The target is a two-component sensor histidine kinase from Cyanophyceae, possibly a single domain of it.

Target sequence: MSRFLYETSISYKGYLIIPFLLARMGGQMIYSYALLAEEGYKNDLHKAINPSEICSNNLKEMIKIAQQHINEQEKSSDLEKNDYFEERYTYQNNLIIIHQEYQKCFYDHYPPNELRNIAAPTLFLDANDCMNWIQQKLSRHQVKWA

Starting minibinder sequence: SKVFRVKVRFRARGPDGSEYDKERTVRFLNLTKDQVLQVMKRFATNPGLLRLLFPDDLPEDVERAEVELIAEEDPDD

This is the structural model for those sequences.
């Protein structure tokens, strides 16, 4: 069972907000969240787990808390629109983020149970080639993600 | 509804290999006091669950954690 709820992720001010399931208790789901930052390791919040130190049984509330935490950073929000996380999808509980730049396309791939980037092995001509590649790779392997 | 603040204490290891006690806090929203007490019991009996919240702070072989409810607060609204 995946702890990270990639399907519910939200791109916000250069971050990707990724809720995760902490625990199930008698029909209640208890959530927190993690962050990815477009600047990667240059941003101290990249791959931060539970940075607000808050848990809730309400997913929408957790997202608002994450947005408030991001708003409290001194990073400007008036930058030209950055779509680093905008083109993304999930496949078999994997997160795939597509990056399309001038003459190249590549992806970041996060497995179901950890925020470890499995970088694309090569560059692709466009997003369709990226998507076909990763879907074909995942369909051939039934891998236990821990 | 109340906001419950929980403190967790566990043994951590510093860069020089020395051991010391470390504390972390977490607040629980939209849960009853009974539900928070049940989460605390699970933390005490399953230290691996704490690793999900504090993955960078806990050693891989943490043996125990002390868990305490330290506050019941009104929400900020």
């Amino acid at each position: 069972m995946s702890r990270f709820l990639y399907e519910t992720s939200i791109s916000y001010k250069g971050y990707l907000i990724i809720p995760f399931l902490l625990a199930r208790m008698g029909g209640q789901m208890i959530y927190s969240y993690a962050l990815l930052a477009e600047e990667g390791y240059k941003n101290d919040l990249h791959k931060a787990i539970n940075p607000s130190e808050i848990c809730s049984n309400n997913l929408k509330e957790m997202i608002k808390i994450a947005q408030q935490h991001i708003n409290e950073q001194e990073k400007s929000s008036d930058l030209e629109k950055n779509d680093y996380f905008e083109e993304r999808y999930t496949y078999q509980n994997n997160l795939i983020i597509i990056h399309q730049e001038y003459q190249k396309c590549f992806y970041d791939h996060y497995p179901p149970n950890e925020l470890r980037n499995i970088a694309a092995p090569t560059l692709f001509l466009d997003a369709n080639d990226c998507m076909n590649w990763i879907q074909q790779k995942l369909s051939r392997h039934q891998v236990k993600w821990a | 509804s109340k906001v419950f603040r929980v403190k967790v204490r566990f043994r951590a290891r510093g860069p020089d290999g020395s051991e010391y006690d470390k504390e972390r806090t977490v607040r629980f929203l939209n849960l009853t006091k009974d539900q928070v007490l049940q989460v605390m019991k699970r933390f005490a009996t399953n230290p691996g669950l704490l690793r999900l919240l504090f993955p960078d702070d806990l050693p891989e072989d943490v043996e125990r954690a002390e868990v305490e409810l330290i506050a019941e607060e009104d929400p900020d609204d």

Every structure and outcome here comes from computational prediction, not from an assay.

## Round 1: T25N/R27K/L31M/F43I

In the binder's second strand, T25 grazes target E53, while R27 makes backbone hydrogen bonds with target E53 and C55 and rests against I54. Binder L31, in the following loop, contacts target I30 and N57, and F43, in the first helix, brushes target L22.

If tested, T25N/R27K/L31M/F43I should come out far behind the reference, the best design so far, which here is the starting one. No reliable bound arrangement emerges, and the loss cannot be assigned to any one substitution.

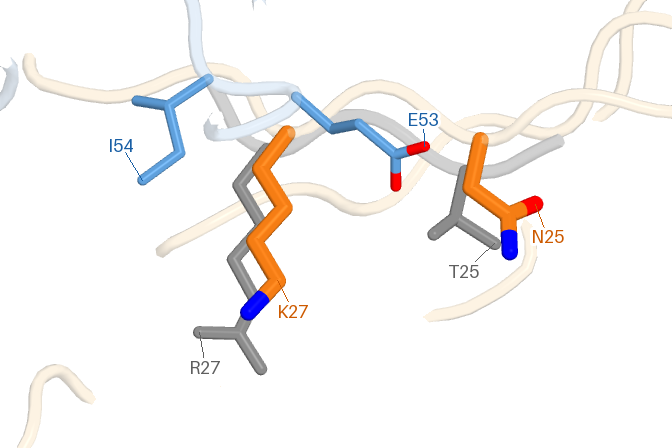
Binder R27K and T25N near target E53 and I54, with old side chains in gray, new ones in orange and target residues in blue. In every panel, a dashed line is a polar contact in that particular model; the text counts only contacts that most of the models share.

## Round 2: L49A

L49, in the binder's second helix, lies against L22 on a target strand. L49A is predicted to make the binder bind less well.

Alanine keeps no steady contact with the target, and the hydrogen bond from binder R42 to the backbone of target R24 also disappears. The leucine probably supplies a nonpolar contact that helps seat the neighboring helix too.

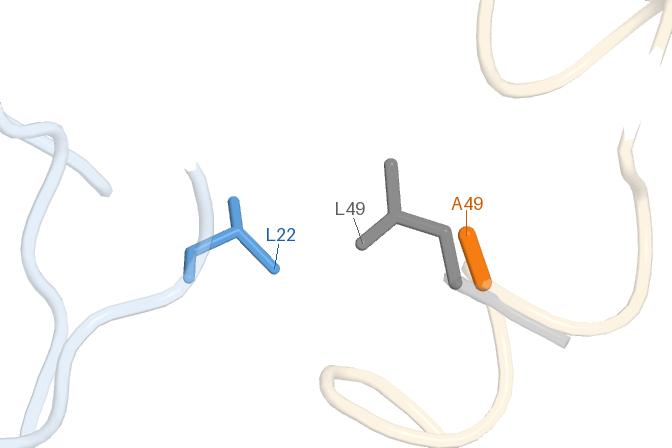
Binder L49A beside target L22.

## Round 3: L31K/Q35E/F43L/F54R

Binder L31 sits against target I30 and N57. The other three positions are helical and touch the target only lightly: Q35 at M25 and Q28, F43 at L22, and F54 at N50.

Predicted affinity falls sharply with L31K/Q35E/F43L/F54R, and the binder cannot be placed with confidence. Introducing three charges, two in place of hydrophobic side chains, may disturb the interface or the fold, but the individual effects are unresolved.

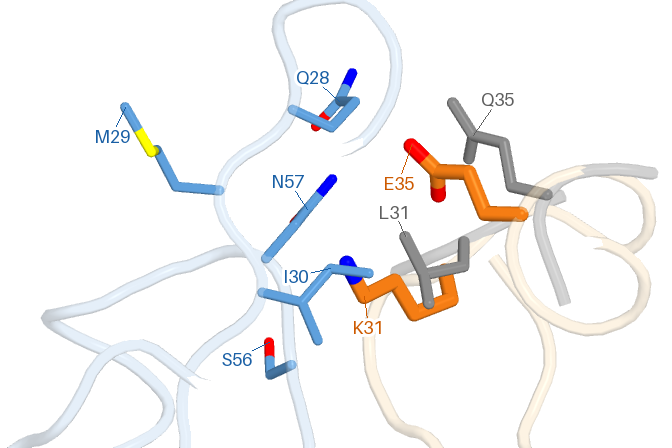
Binder L31K and Q35E, with the variant laid onto the earlier design's pose, near target Q28, M29, I30, S56 and N57.

## Round 4: R27Q/L31T/Q38M/V39A

Binder R27 pairs with the target backbone at E53 and C55, and L31 meets target I30 and N57. Q38 and V39, in the binder's first helix, both lean on target M25.

The sequence containing R27Q/L31T/Q38M/V39A is expected to bind far more loosely, and it finds no dependable binding mode. L31T and V39A both remove nonpolar surface, a plausible cost. Every variant so far has failed to improve on the start, and three replace L31, though never alone.

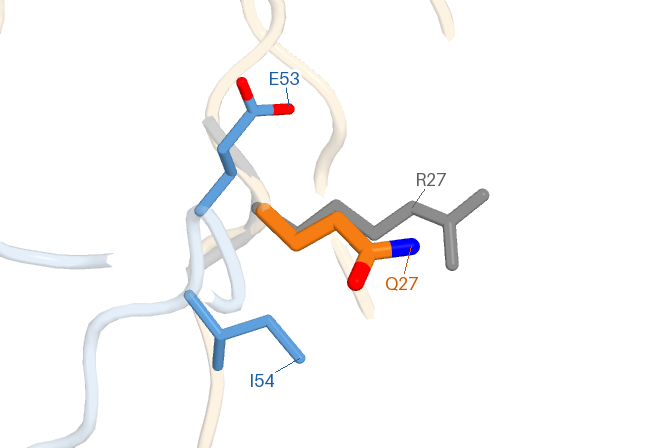
Binder R27Q, with the variant laid onto the earlier design's pose, near target E53 and I54.

## Round 5: L52A

L52, in the binder's second helix, presses against target R3 and L22. Should the binder carry L52A, its predicted affinity rises, and this design becomes the reference.

Alanine only skims target F20, L22 and I49, so the gain does not come from more extensive contact at this position. A smaller side chain may let the helix settle more comfortably against the target, and alanine also suits a helical backbone.

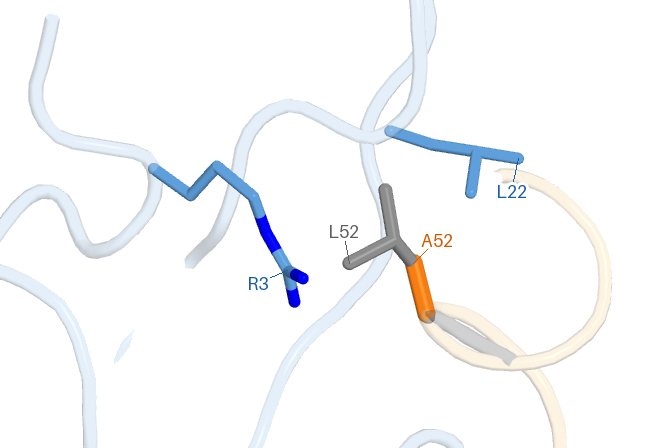
Binder L52A beside target R3 and L22.

## Round 6: L29A

L29, at the end of the binder's second strand, lays its side chain across target I54, S56 and E61 and makes a backbone hydrogen bond with C55. In a test, L29A should finish far behind the reference.

The backbone bond survives, but the side-chain contacts vanish. Binder V26 leaves target I54, and binder N30 trades its hydrogen bonds to target S56 and E61 for closer contact with N57. Strand pairing alone seems insufficient here without a side chain long enough to cover I54.

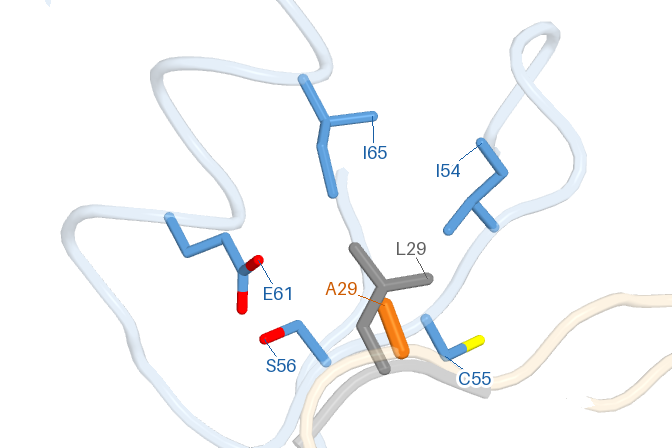
Binder L29A among target I54, C55, S56, E61 and I65.

## Round 7: L29M

L29M gives the same binder position, spanning target I54, S56 and E61, an unbranched and more flexible side chain. The prediction is weaker binding than the reference.

Methionine keeps target I54 and E61 and the backbone bond with C55, but misses S56. Binder F43 also loses the contact it has with target L22 in the reference. The penalty is smaller than for alanine, which suggests that reach recovers part of leucine's contribution.

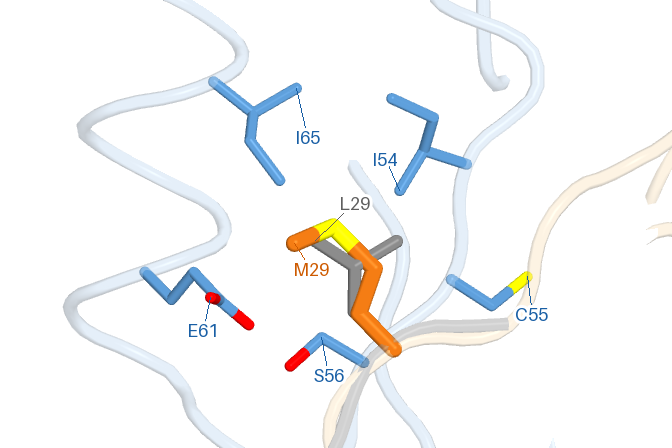
Binder L29M among target I54, C55, S56, E61 and I65.

## Round 8: L49V

L49V shortens the binder leucine that rests on target L22 while keeping it hydrophobic. Computed affinity drops steeply relative to the reference, and no trustworthy complex is found.

Valine costs more than alanine did, although in a slightly different background, so lost size is unlikely to be the whole explanation. Valine branches next to the backbone, which is unfavorable in a helix and may also present the wrong shape to L22.

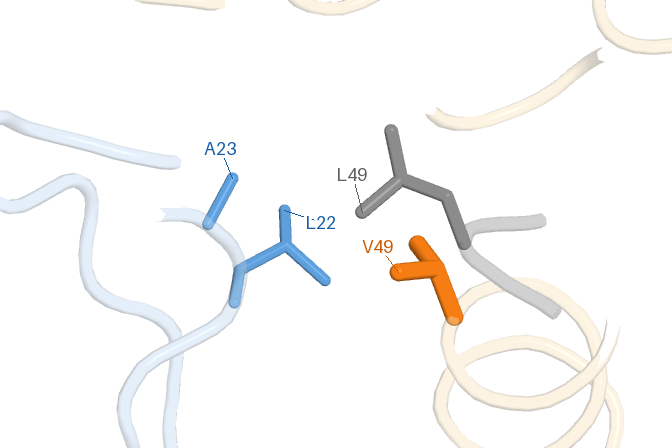
Binder L49V beside target L22 and A23.

## Round 9: R24K/L29K/N30G/F43L

Binder R24, in the second strand, has no steady target contact. L29 covers target I54, S56 and E61, the loop residue N30 hydrogen-bonds to target S56, E61 and N57, and F43 contacts target L22.

The sequence containing R24K/L29K/N30G/F43L is predicted to bind more tightly, and it becomes the reference, with L52A retained.

Binder K24 forms a salt bridge with target E53. K29 forms another with target E61, still lies along I54, and makes backbone bonds with both C55 and N57. Lysine plausibly suits this site because its hydrocarbon stem covers I54 while its charged tip reaches the glutamate. G30 keeps only the backbone bond to N57, and L43 has no steady target contact.

Elsewhere, binder F28 gains target I30, while V26 loses target I54 and L53 loses target N50 and C55. The salt bridges are an attractive explanation, but the gain belongs to the four substitutions together.

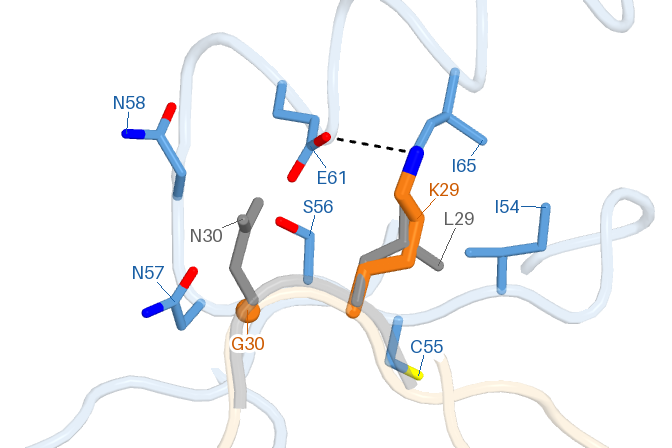
Binder L29K and N30G among target I54, C55, S56, N57, N58, E61 and I65.

## Round 10: V26K/K29Q/V39M/L49I

Binder V26 lightly touches target E53, I54 and C55, and K29 pairs with the target strand and bridges to E61. Binder V39 contacts target M25, and L49 contacts target L22.

With V26K/K29Q/V39M/L49I, affinity is expected to fall a long way, and the binder's placement becomes uncertain. Glutamine cannot form the salt bridge, and isoleucine repeats valine's branching at position 49. Either could contribute, as could the other two substitutions.

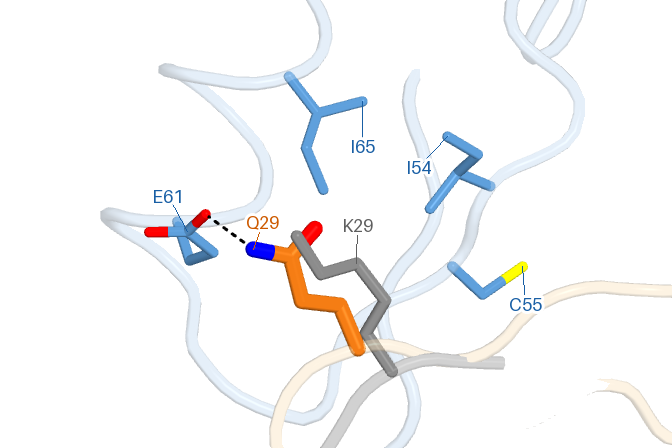
Binder K29Q near target I54, C55, E61 and I65.

## Round 11: L53F

L53, a turn along the binder's second helix from L49, also rests on target L22. If tested, L53F should trail the reference by a wide margin.

Phenylalanine keeps L22 and reaches target C55, but binder F28 loses target I30 and binder L49 loses L22. The larger ring probably wedges its neighbors away from the target, costing more than it adds.

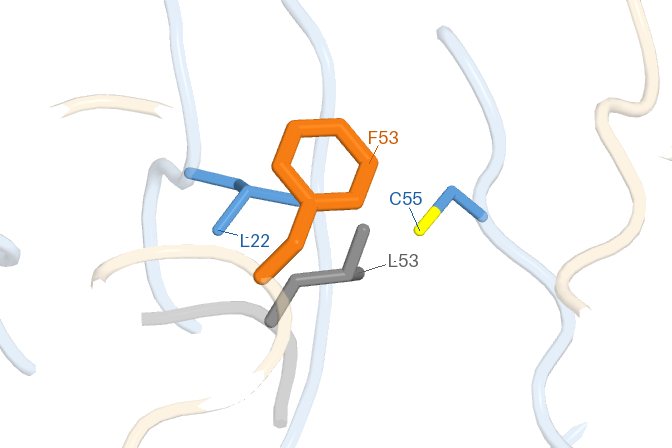
Binder L53F beside target L22 and C55.

## Round 12: A12Y

A12, in the binder's first strand, makes no lasting contact with the target. A12Y leaves predicted binding about the same, and the reference is unchanged.

Tyrosine finds no steady partner on the target either, so its added aromatic surface apparently goes unused.

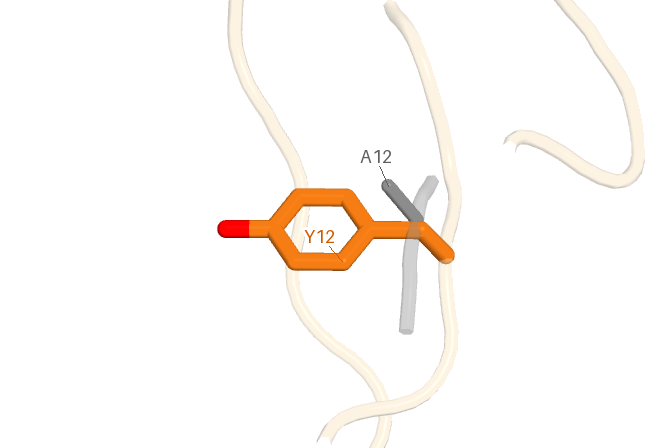
Binder A12Y, with no target residue close enough to be drawn.

## Round 13: R27E/K29L/L49N/L53I

Binder R27 and K29 pair with the target backbone from E53 to N57, with K29 also bridging to E61. Binder L49 and L53 share target L22.

Modelled affinity decreases greatly with R27E/K29L/L49N/L53I, and the binder adopts a different pose. Binder E27 now makes backbone bonds and a salt bridge with target R24, while L29 pairs with the backbone of target L22 and contacts L21 and R24. Binder N49 moves to target I54 and C55, and I53 to target I30, C55 and N57.

The strand and helix have roughly exchanged partners. An acidic residue near target E53 and a polar one against L22 could both disfavor the original arrangement, though neither is tested alone.

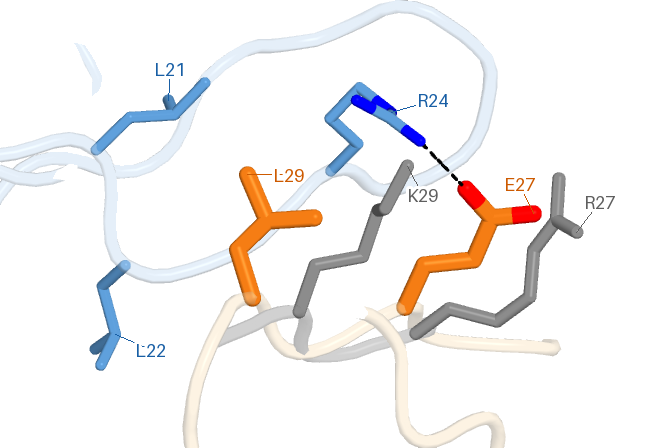
Binder K29L and R27E, with the old binder laid onto the new pose, near target L21, L22 and R24.

## Round 14: L58R

L58 lies in the loop after the binder's second helix and has no steady target contact. The sequence containing L58R is predicted to bind more loosely.

Arginine makes no steady contact either, so the contacts do not explain the loss. An effect on the binder's own structure is possible.

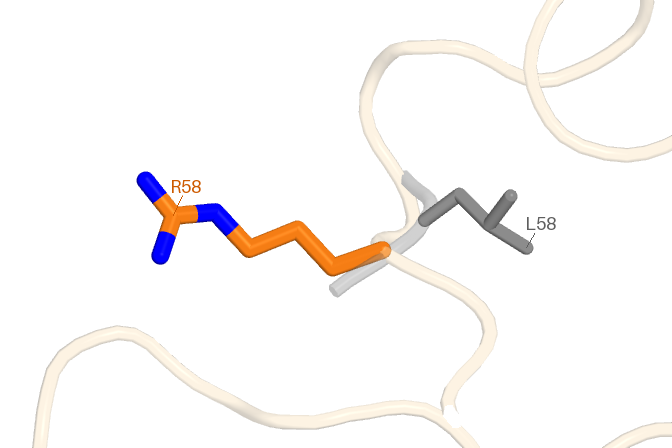
Binder L58R, with no target residue close enough to be drawn.

## Round 15: P55G

P55, just past the binder's second helix, sits against I49 in a target loop. Should the binder carry P55G, its computed affinity rises, and the substitution is carried into a new reference.

Glycine only brushes target I49, and no new interaction accounts for the gain. Removing proline's rigid ring may let the loop relax or relieve crowding at the end of the helix.

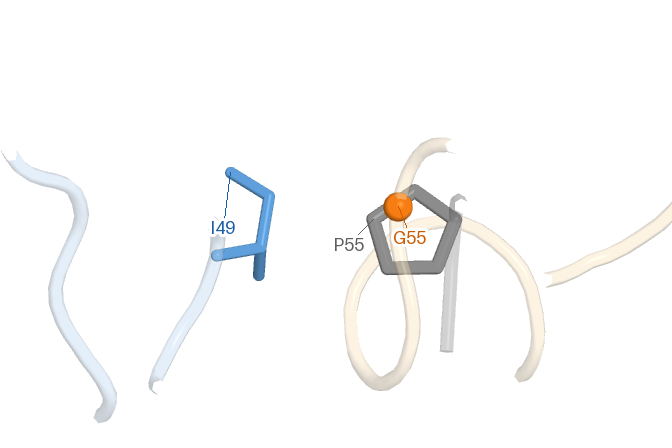
Binder P55G beside target I49.

## Round 16: F28M

F28, between the two backbone-pairing residues of the binder's second strand, contacts target I30 and C55. Put to a test, F28M should fall far short of the reference.

Methionine loses I30 and keeps only a faint touch on C55. The broad, rigid ring probably fills the space between these target residues in a way that a slender chain cannot.

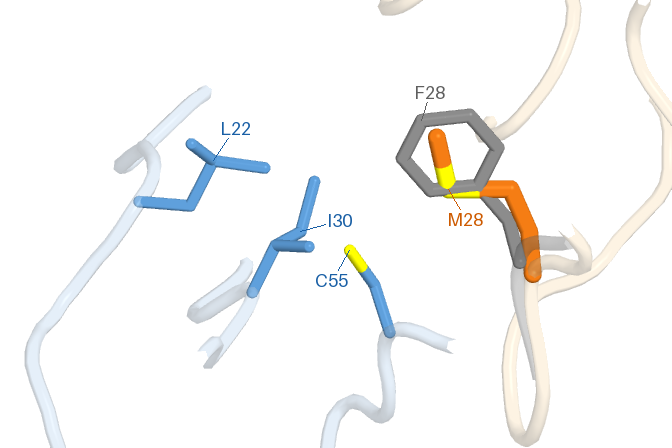
Binder F28M among target L22, I30 and C55.

## Round 17: L53W

L53W puts the largest aromatic side chain in place of a binder leucine that contacts target L22. The binder is predicted to bind much less well, and the reference stands.

Tryptophan still touches L22, but binder L31 loses its contact with target Q28. As with phenylalanine, a contact elsewhere gives way, suggesting that extra bulk here shifts the whole binder.

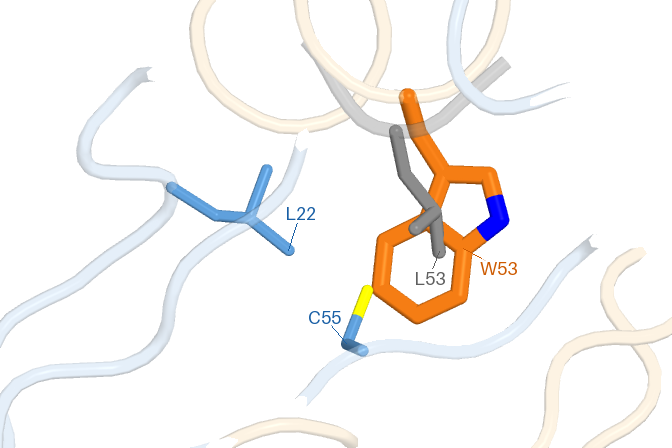
Binder L53W beside target L22 and C55.

## What the predictions favor

The best design overall carries R24K/L29K/N30G/F43L/L52A/P55G. Its modelled interface is confident, and it is predicted to bind far better than the starting design.

Final sequence: SKVFRVKVRFRARGPDGSEYDKEKTVRFKGLTKDQVLQVMKRLATNPGLLRALFGDDLPEDVERAEVELIAEEDPDD

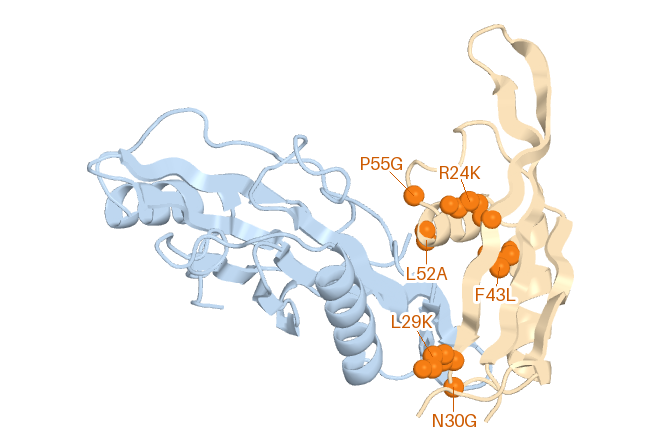
The final complex, with the target in pale blue, the binder in pale orange and the side chains that differ from the start as orange spheres.

The predictions favor a binder strand that pairs with the target backbone at E53, C55 and N57, through R27, K29 and the adjoining G30. Binder position 28 prefers phenylalanine to methionine against target I30 and C55. Position 29 needs a long side chain over target I54. Lysines at 29 and 24 complement target E61 and E53, although their benefit is seen only as part of a combined change.

Beside this strand, binder L31 contacts target Q28 and I30. Binder Q35, Q38, V39 and R42 surround target M25, and R42 also bonds to the backbone of target R24. None of these is varied alone, so keeping them is prudent but their individual importance is unknown.

At target L22, the predictions favor leucine at binder positions 49 and 53, with small residues nearby: alanine at 52 and glycine at 55. They disfavor alanine or valine at 49, aromatic bulk at 53, alanine or methionine at 29, and arginine at 58, even though that last position has no steady contact with the target.